Side chain by side chain: a nanobody against a tautomerase

The target was a tautomerase enzyme: MPYLQLDVNGHYSSDDKRRLATKMSETYAEMMSVDIRRISVAVRELGDGGVWRIIEAGTEPVPVSVMMLDIRQGRPAELRMAVAKALCAHVIEILGLREDRLNVEFTQHSGDEMYHPTLGGYSPEWRPDEVSGKAE

The starting nanobody, numbered sequentially along its chain, was: EVQLLESGGGEVQPGGSLRLSCAASGFAVSDYNMSWYRQAPGKQREWVSVIIRAGQTVYAESVKGRFTISRDNAKNTLYLQMSSLRAEDTAVYYCAREHGKPIYDQSLSWGQGTLVTVKP

Predicted starting complex, target first:
Amino acid sequence: MPYLQLDVNGHYSSDDKRRLATKMSETYAEMMSVDIRRISVAVRELGDGGVWRIIEAGTEPVPVSVMMLDIRQGRPAELRMAVAKALCAHVIEILGLREDRLNVEFTQHSGDEMYHPTLGGYSPEWRPDEVSGKAE
Amino acid sequence: EVQLLESGGGEVQPGGSLRLSCAASGFAVSDYNMSWYRQAPGKQREWVSVIIRAGQTVYAESVKGRFTISRDNAKNTLYLQMSSLRAEDTAVYYCAREHGKPIYDQSLSWGQGTLVTVKP
């Protein structure tokens, strides 16, 4: 099940976070052909000094934001890059983050490494001889 | 009731062009993400391109700049315009309807395929 996590140093209104969660869920579900009910969005407000990056060797670290996208394996890399770009655009628009201070990392897992009490853990119809990037 | 029928395959010289068509029935192509896949002899089926329901297109790096996916909603047809064809493009090409409904069980609907042969 897709888990879309955003780590930020700032604090944002509940309305902005709800709008962001809506836009991220809708965009991910459309682009990845996924049941929107399987998507979770987390906005983690870590506070001042929560996330750092050294932008240039020999310089002090600066505050940044990181998006972690934990998804089922098998999506083509080009589609993963397209969805990351689209999700970043929502974050920039709604939260006002700097594009040059926002990174995306993917983690991928097999279908048997997830559980949902109602929807189940994996699709039983996925087959090794099919294109694996479409199963969720 | 869902049917996908690919056509337009054939033999072509390197550097040549072909346009593949996929006639859809039983659903509207505009309501789903629609994809092309290909399978060369002895290889796994690989993703080629997708057109997202809203119209955005995404391509495998191996075909980007040479292939163009498109659809004609009035004719309920998906297309793949292929140009600058290479020997490694030789494969059976399939169109597929991506799952677009909020259901538990996710599977692709496939056509029968059309053979593209790029002569050496």

All structures and effects on binding described here were computed, and none was tested by experiment.

Round 1 made the substitution N33G in the binder's CDR1, where the asparagine had hydrogen-bonded to the target's S33 and to the backbone of its E30. The variant was predicted to bind far worse, so the starting design remained the reference, the best design so far. No reliable pose emerged. Glycine has no side chain to make those bonds, and its flexibility may also have loosened the loop.

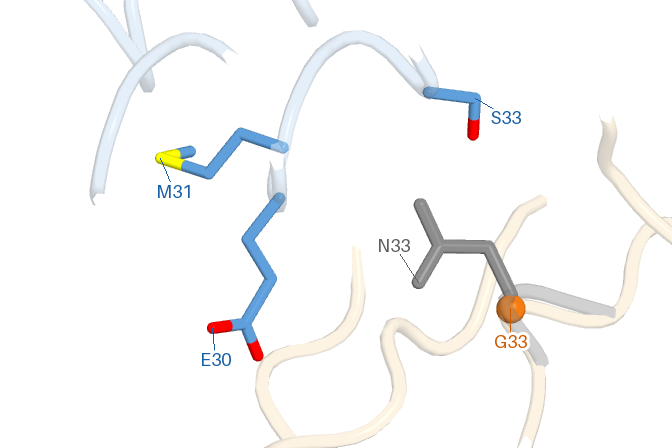
N33G laid onto the earlier pose, with the old side chain in gray, the new residue in orange and target residues E30, M31 and S33 in blue. Here and below, any dashes link polar atoms that lie close in one sampled model; the text follows the consensus of the predictions, so the two can differ.

Round 2 tried Y104R in CDR3. The tyrosine had hydrogen-bonded to the target backbone at L119 and G120 and rested against G120. By the score the two designs were about level, and the reference stayed. In a shifted pose, the arginine lay against the target's E125 and R127, suggesting that another long side chain could trade one patch of contact for a comparable one.

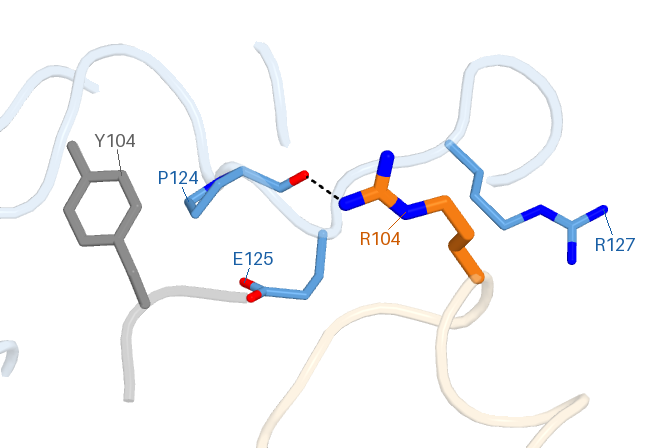
Y104R near target residues P124, E125 and R127, with the old binder laid onto the new pose.

In round 3, P102E replaced a CDR3 proline that had only grazed the target's D35 and R37. The substitution was predicted to destabilize the complex and was dropped. The variant could not be placed with confidence. Proline may have held the loop in a useful shape, and a glutamate could also have been repelled by D35.

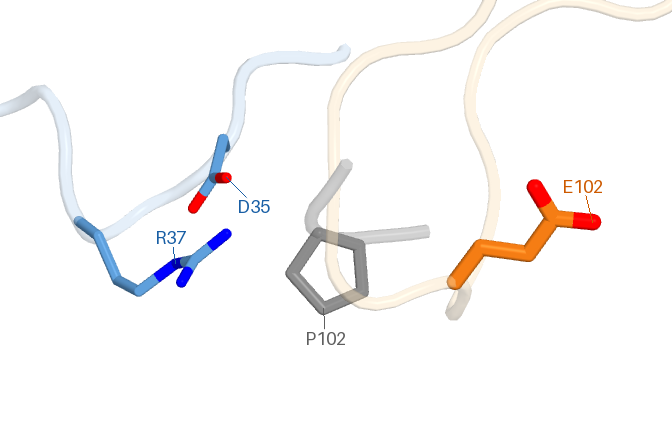
P102E laid onto the earlier pose, beside target residues D35 and R37.

Round 4 turned to CDR2 with I52R, at an isoleucine that had packed against E30 and M31 in a target helix. This variant was far inferior by the score and was set aside. Its binding mode was uncertain. Although arginine might in principle pair with E30, the result suggests that this spot suited a compact, nonpolar side chain able to sit against methionine.

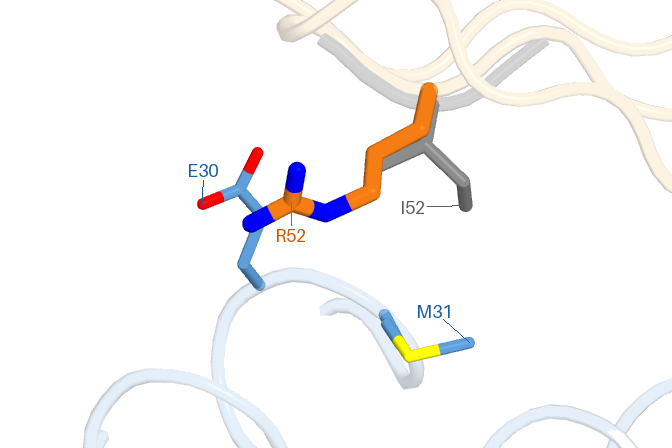
I52R laid onto the earlier pose, with target residues E30 and M31.

Round 5 tested Y104T, again replacing the tyrosine that reached the target's L119 and G120. Predicted binding was worse, and tyrosine stayed. There was no dependable pose to inspect, but since arginine had been tolerated, threonine was perhaps too short to reach either patch.

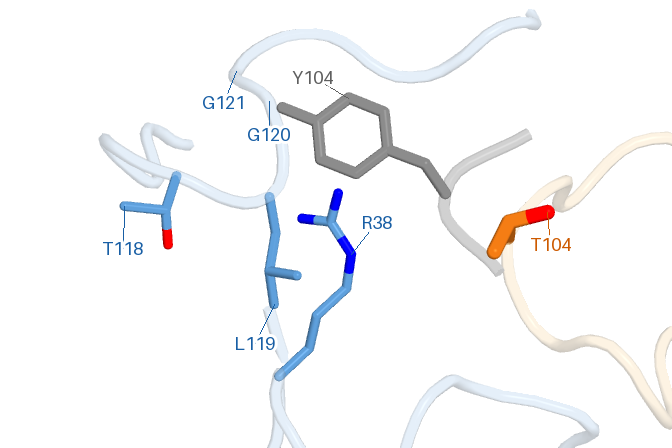
Y104T with target residues R38, L119 and G120 among those drawn.

Round 6 introduced A54S in CDR2, where the alanine's backbone had hydrogen-bonded to the target's E30. The variant was superior by the score and became the reference. The pose shifted, but serine made the same backbone bond, so the contacts did not explain the gain.

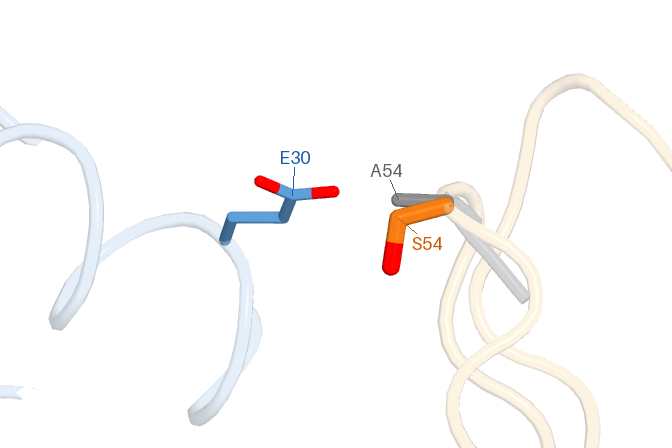
A54S next to target residue E30.

Round 7 reversed a charge in CDR3 with K101D, at a lysine that had no consistent contact with the target. The substitution was predicted to stabilize the complex greatly, and it joined A54S in the reference. The aspartate itself only brushed the target's D35 and R38, but the pose changed and its neighbors engaged. Binder H99 now packed against and hydrogen-bonded to target E136, while binder G100 formed a backbone-to-backbone hydrogen bond with target S33. A plausible reading is that a negative charge let the loop settle near the target's R37 and R38, which would have repelled lysine.

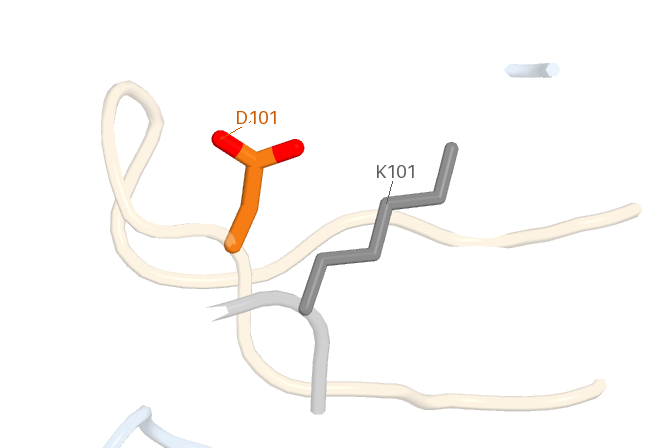
K101D with the old binder laid onto the new pose and no target residue near enough to draw.

In round 8, S107V altered a CDR3 serine at the fringe of the target's G133, K134 and E136. The variant was predicted to bind far worse and was not kept. No trustworthy pose was obtained, and such light contacts hardly accounted for so large a loss. Valine, being branched and nonpolar, may have disturbed the shape of the loop.

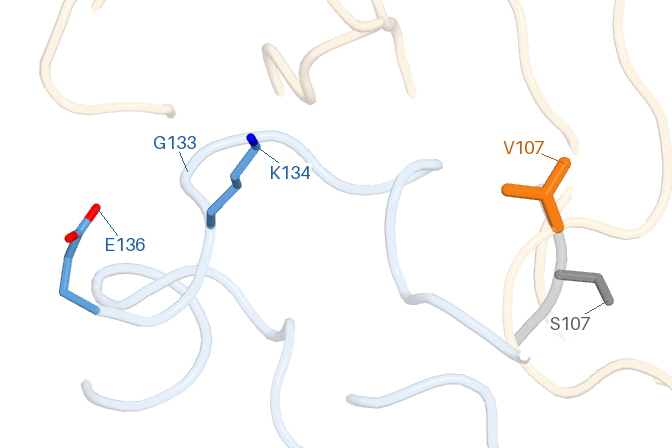
S107V with target residues G133, K134 and E136.

Round 9 examined Y104S. In the current reference, the tyrosine lay against the target's E125 and K134. The score placed the variant far below the reference, which was retained. Serine found no lasting contact, the pose moved, and target E136 lost both its salt bridge to binder R97 and its contacts with binder H99. As with threonine, a short side chain seemed unable to span a gap that tyrosine or arginine could.

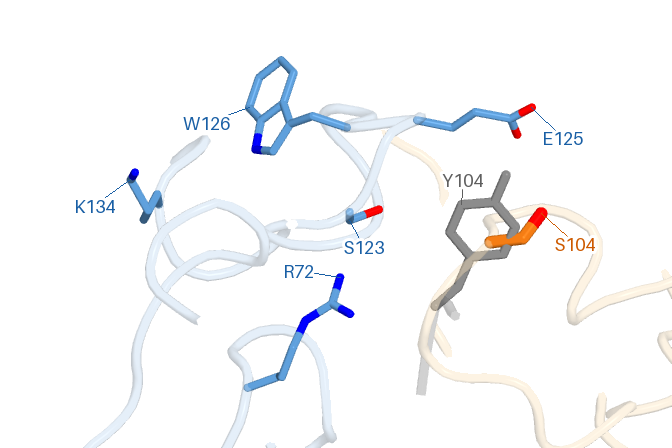
Y104S among target residues R72, S123, E125, W126 and K134.

Round 10 made D105W in CDR3, where the aspartate had packed against the target's R72 and formed a salt bridge with its R75. A large destabilization was predicted, so aspartate stayed. Tryptophan lay against target A135 in a shifted pose. Binder D101 took over the salt bridge to R75 and binder I103 met the target's R72 and G74, but binder R97 and H99 lost hold of target E136. The rearrangement apparently could not make up for removing a small acid from beside two arginines.

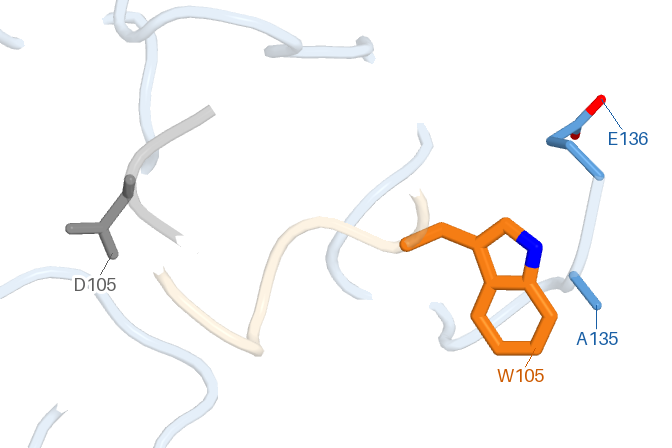
D105W near target residues A135 and E136, with the old binder laid onto the new pose.

Round 11 brought L108K, also in CDR3. The leucine had rested on the target's S132, and its backbone had hydrogen-bonded to the target backbone at K134 and E136. The variant proved far inferior by the score and was discarded. Lysine held no steady contact, and as the pose changed, binder R97 and H99 lost their bonds to target E136 and binder E98 lost its bond to target S33. Lysine can make the same backbone bonds, so leucine's nonpolar side chain had probably helped position this stretch.

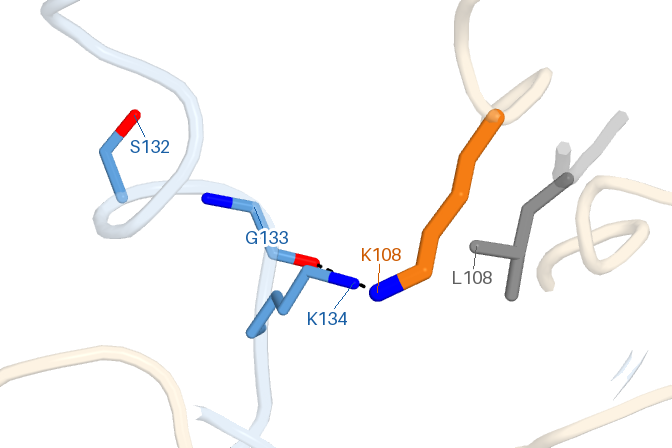
L108K with target residues S132, G133 and K134.

Round 12 tried H99Y, replacing the CDR3 histidine that packed against and hydrogen-bonded to the target's E136. The variant was predicted to bind better, and the reference now carried A54S/H99Y/K101D. Tyrosine only skimmed target S33, and the binder gave up the salt bridge from R97 to target E136 and the packing of L108 on target S132. In exchange, binder P102 settled against target R37, and the backbone of binder D105 bonded to target E125. The benefit was probably indirect, with the larger ring changing how the rest of CDR3 met the target.

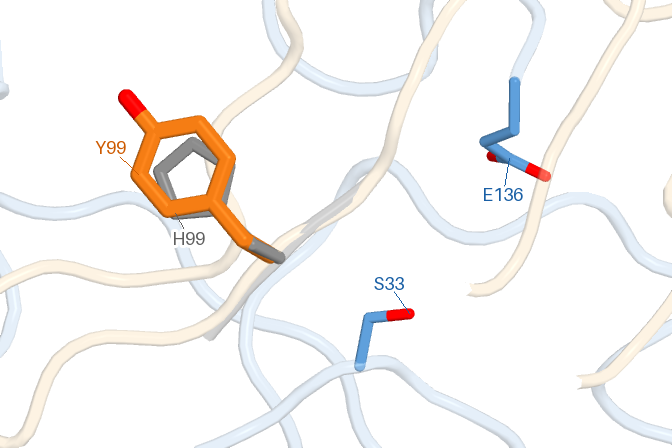
H99Y with target residues S33 and E136.

In round 13, Y59T changed a CDR2 tyrosine that had made only glancing contact with the target's E78. It was predicted to destabilize the complex severely and went no further. Threonine touched E78 just as lightly, but the pose shifted. Binder Y104 and D105 lost their backbone bonds to target R38 and E125, respectively, and binder Q106 came away from target S33. These distant losses suggest that the tyrosine had supported the nanobody's own structure.

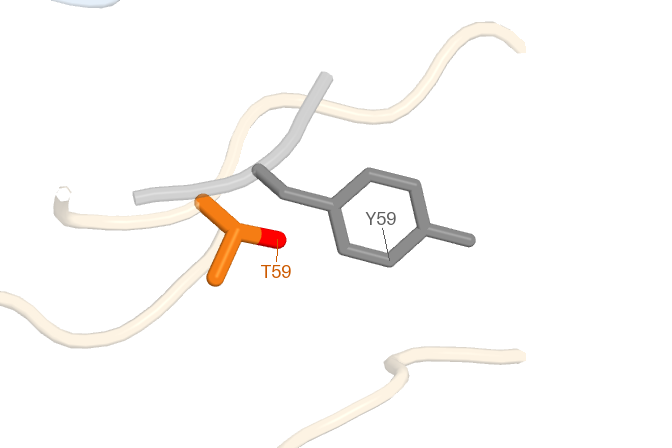
Y59T, with no target residue close enough to be shown.

Round 14 tested D101T, at the aspartate lying loosely against the target's D35 and R38. Predicted binding was far worse, leaving the reference unchanged. Threonine had no stable partner, and in the altered pose binder E98 lost its bond to target S33, binder P102 left target R37, and the backbone of binder I103 let go of target R38. A small polar side chain was evidently not enough, which pointed to the charge as important.

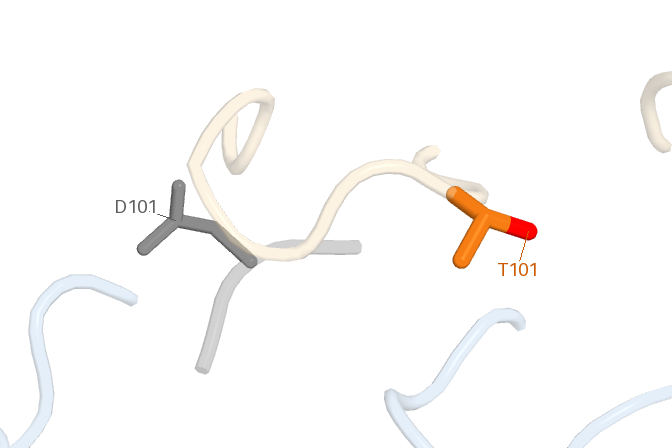
D101T with the old binder laid onto the new pose and no target residue within drawing range.

Round 15 made D101Y, exchanging the same aspartate near the target's D35 and R38 for an aromatic ring. The variant was far inferior by the score, and aspartate was retained. Tyrosine packed against the target's A29 and I36, but the binder moved, separating its P102 from target R37 and its I103 from target R38 and P124. With lysine, threonine and tyrosine all well behind, a small acidic residue seemed best at keeping the neighboring residues in place.

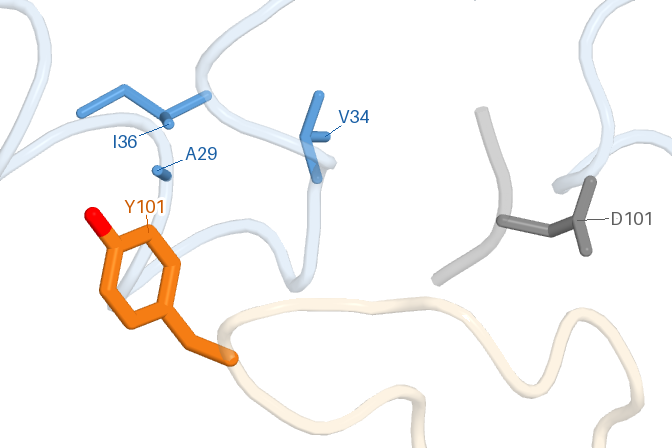
D101Y near target residues A29, V34 and I36, with the old binder laid onto the new pose.

The best design overall carried A54S/H99Y/K101D, had a confidently modeled interface and was predicted to bind far better than the start: EVQLLESGGGEVQPGGSLRLSCAASGFAVSDYNMSWYRQAPGKQREWVSVIIRSGQTVYAESVKGRFTISRDNAKNTLYLQMSSLRAEDTAVYYCAREYGDPIYDQSLSWGQGTLVTVKP

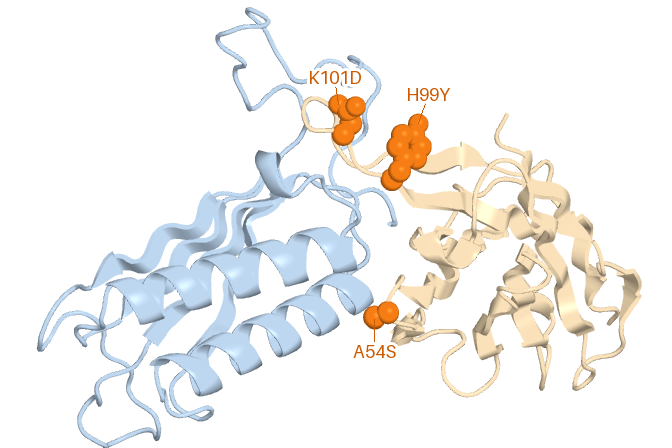
The whole final complex, with the target in pale blue, the binder in pale orange and the side chains of A54S/H99Y/K101D as orange spheres.

Taken together, the predictions favored a binder that held the target's E30 to S33 segment from several sides. The binder's N33 supplied hydrogen bonds there and its I52 supplied nonpolar packing, while its E98, G100 and Q106 added further hydrogen bonds. Serine was preferred to alanine at binder position 54, for unclear reasons. Binder W47, V58 and E61 covered the target's P76, E78 and L79 patch, although no substitution tested them.

In CDR3, the predictions favored small acids near the target's arginines, with binder D101 close to R38 and binder D105 paired with R75. Between them, the binder did best with proline at 102, against target D35 and R37, and a long side chain at 104, where tyrosine finally lay on target P124 and E125. The backbone at binder positions 103 and 104 bonded to target R38. Tyrosine was preferred at 99, even at the cost of contacts with target E136. The binder changes to avoid were glycine at 33, a positive charge at 52, 101 or 108, a short side chain at 104, and the loss of either aspartate. Binder Y59 and S107 were also best kept, a reminder that a residue can matter greatly to predicted binding while hardly touching the target.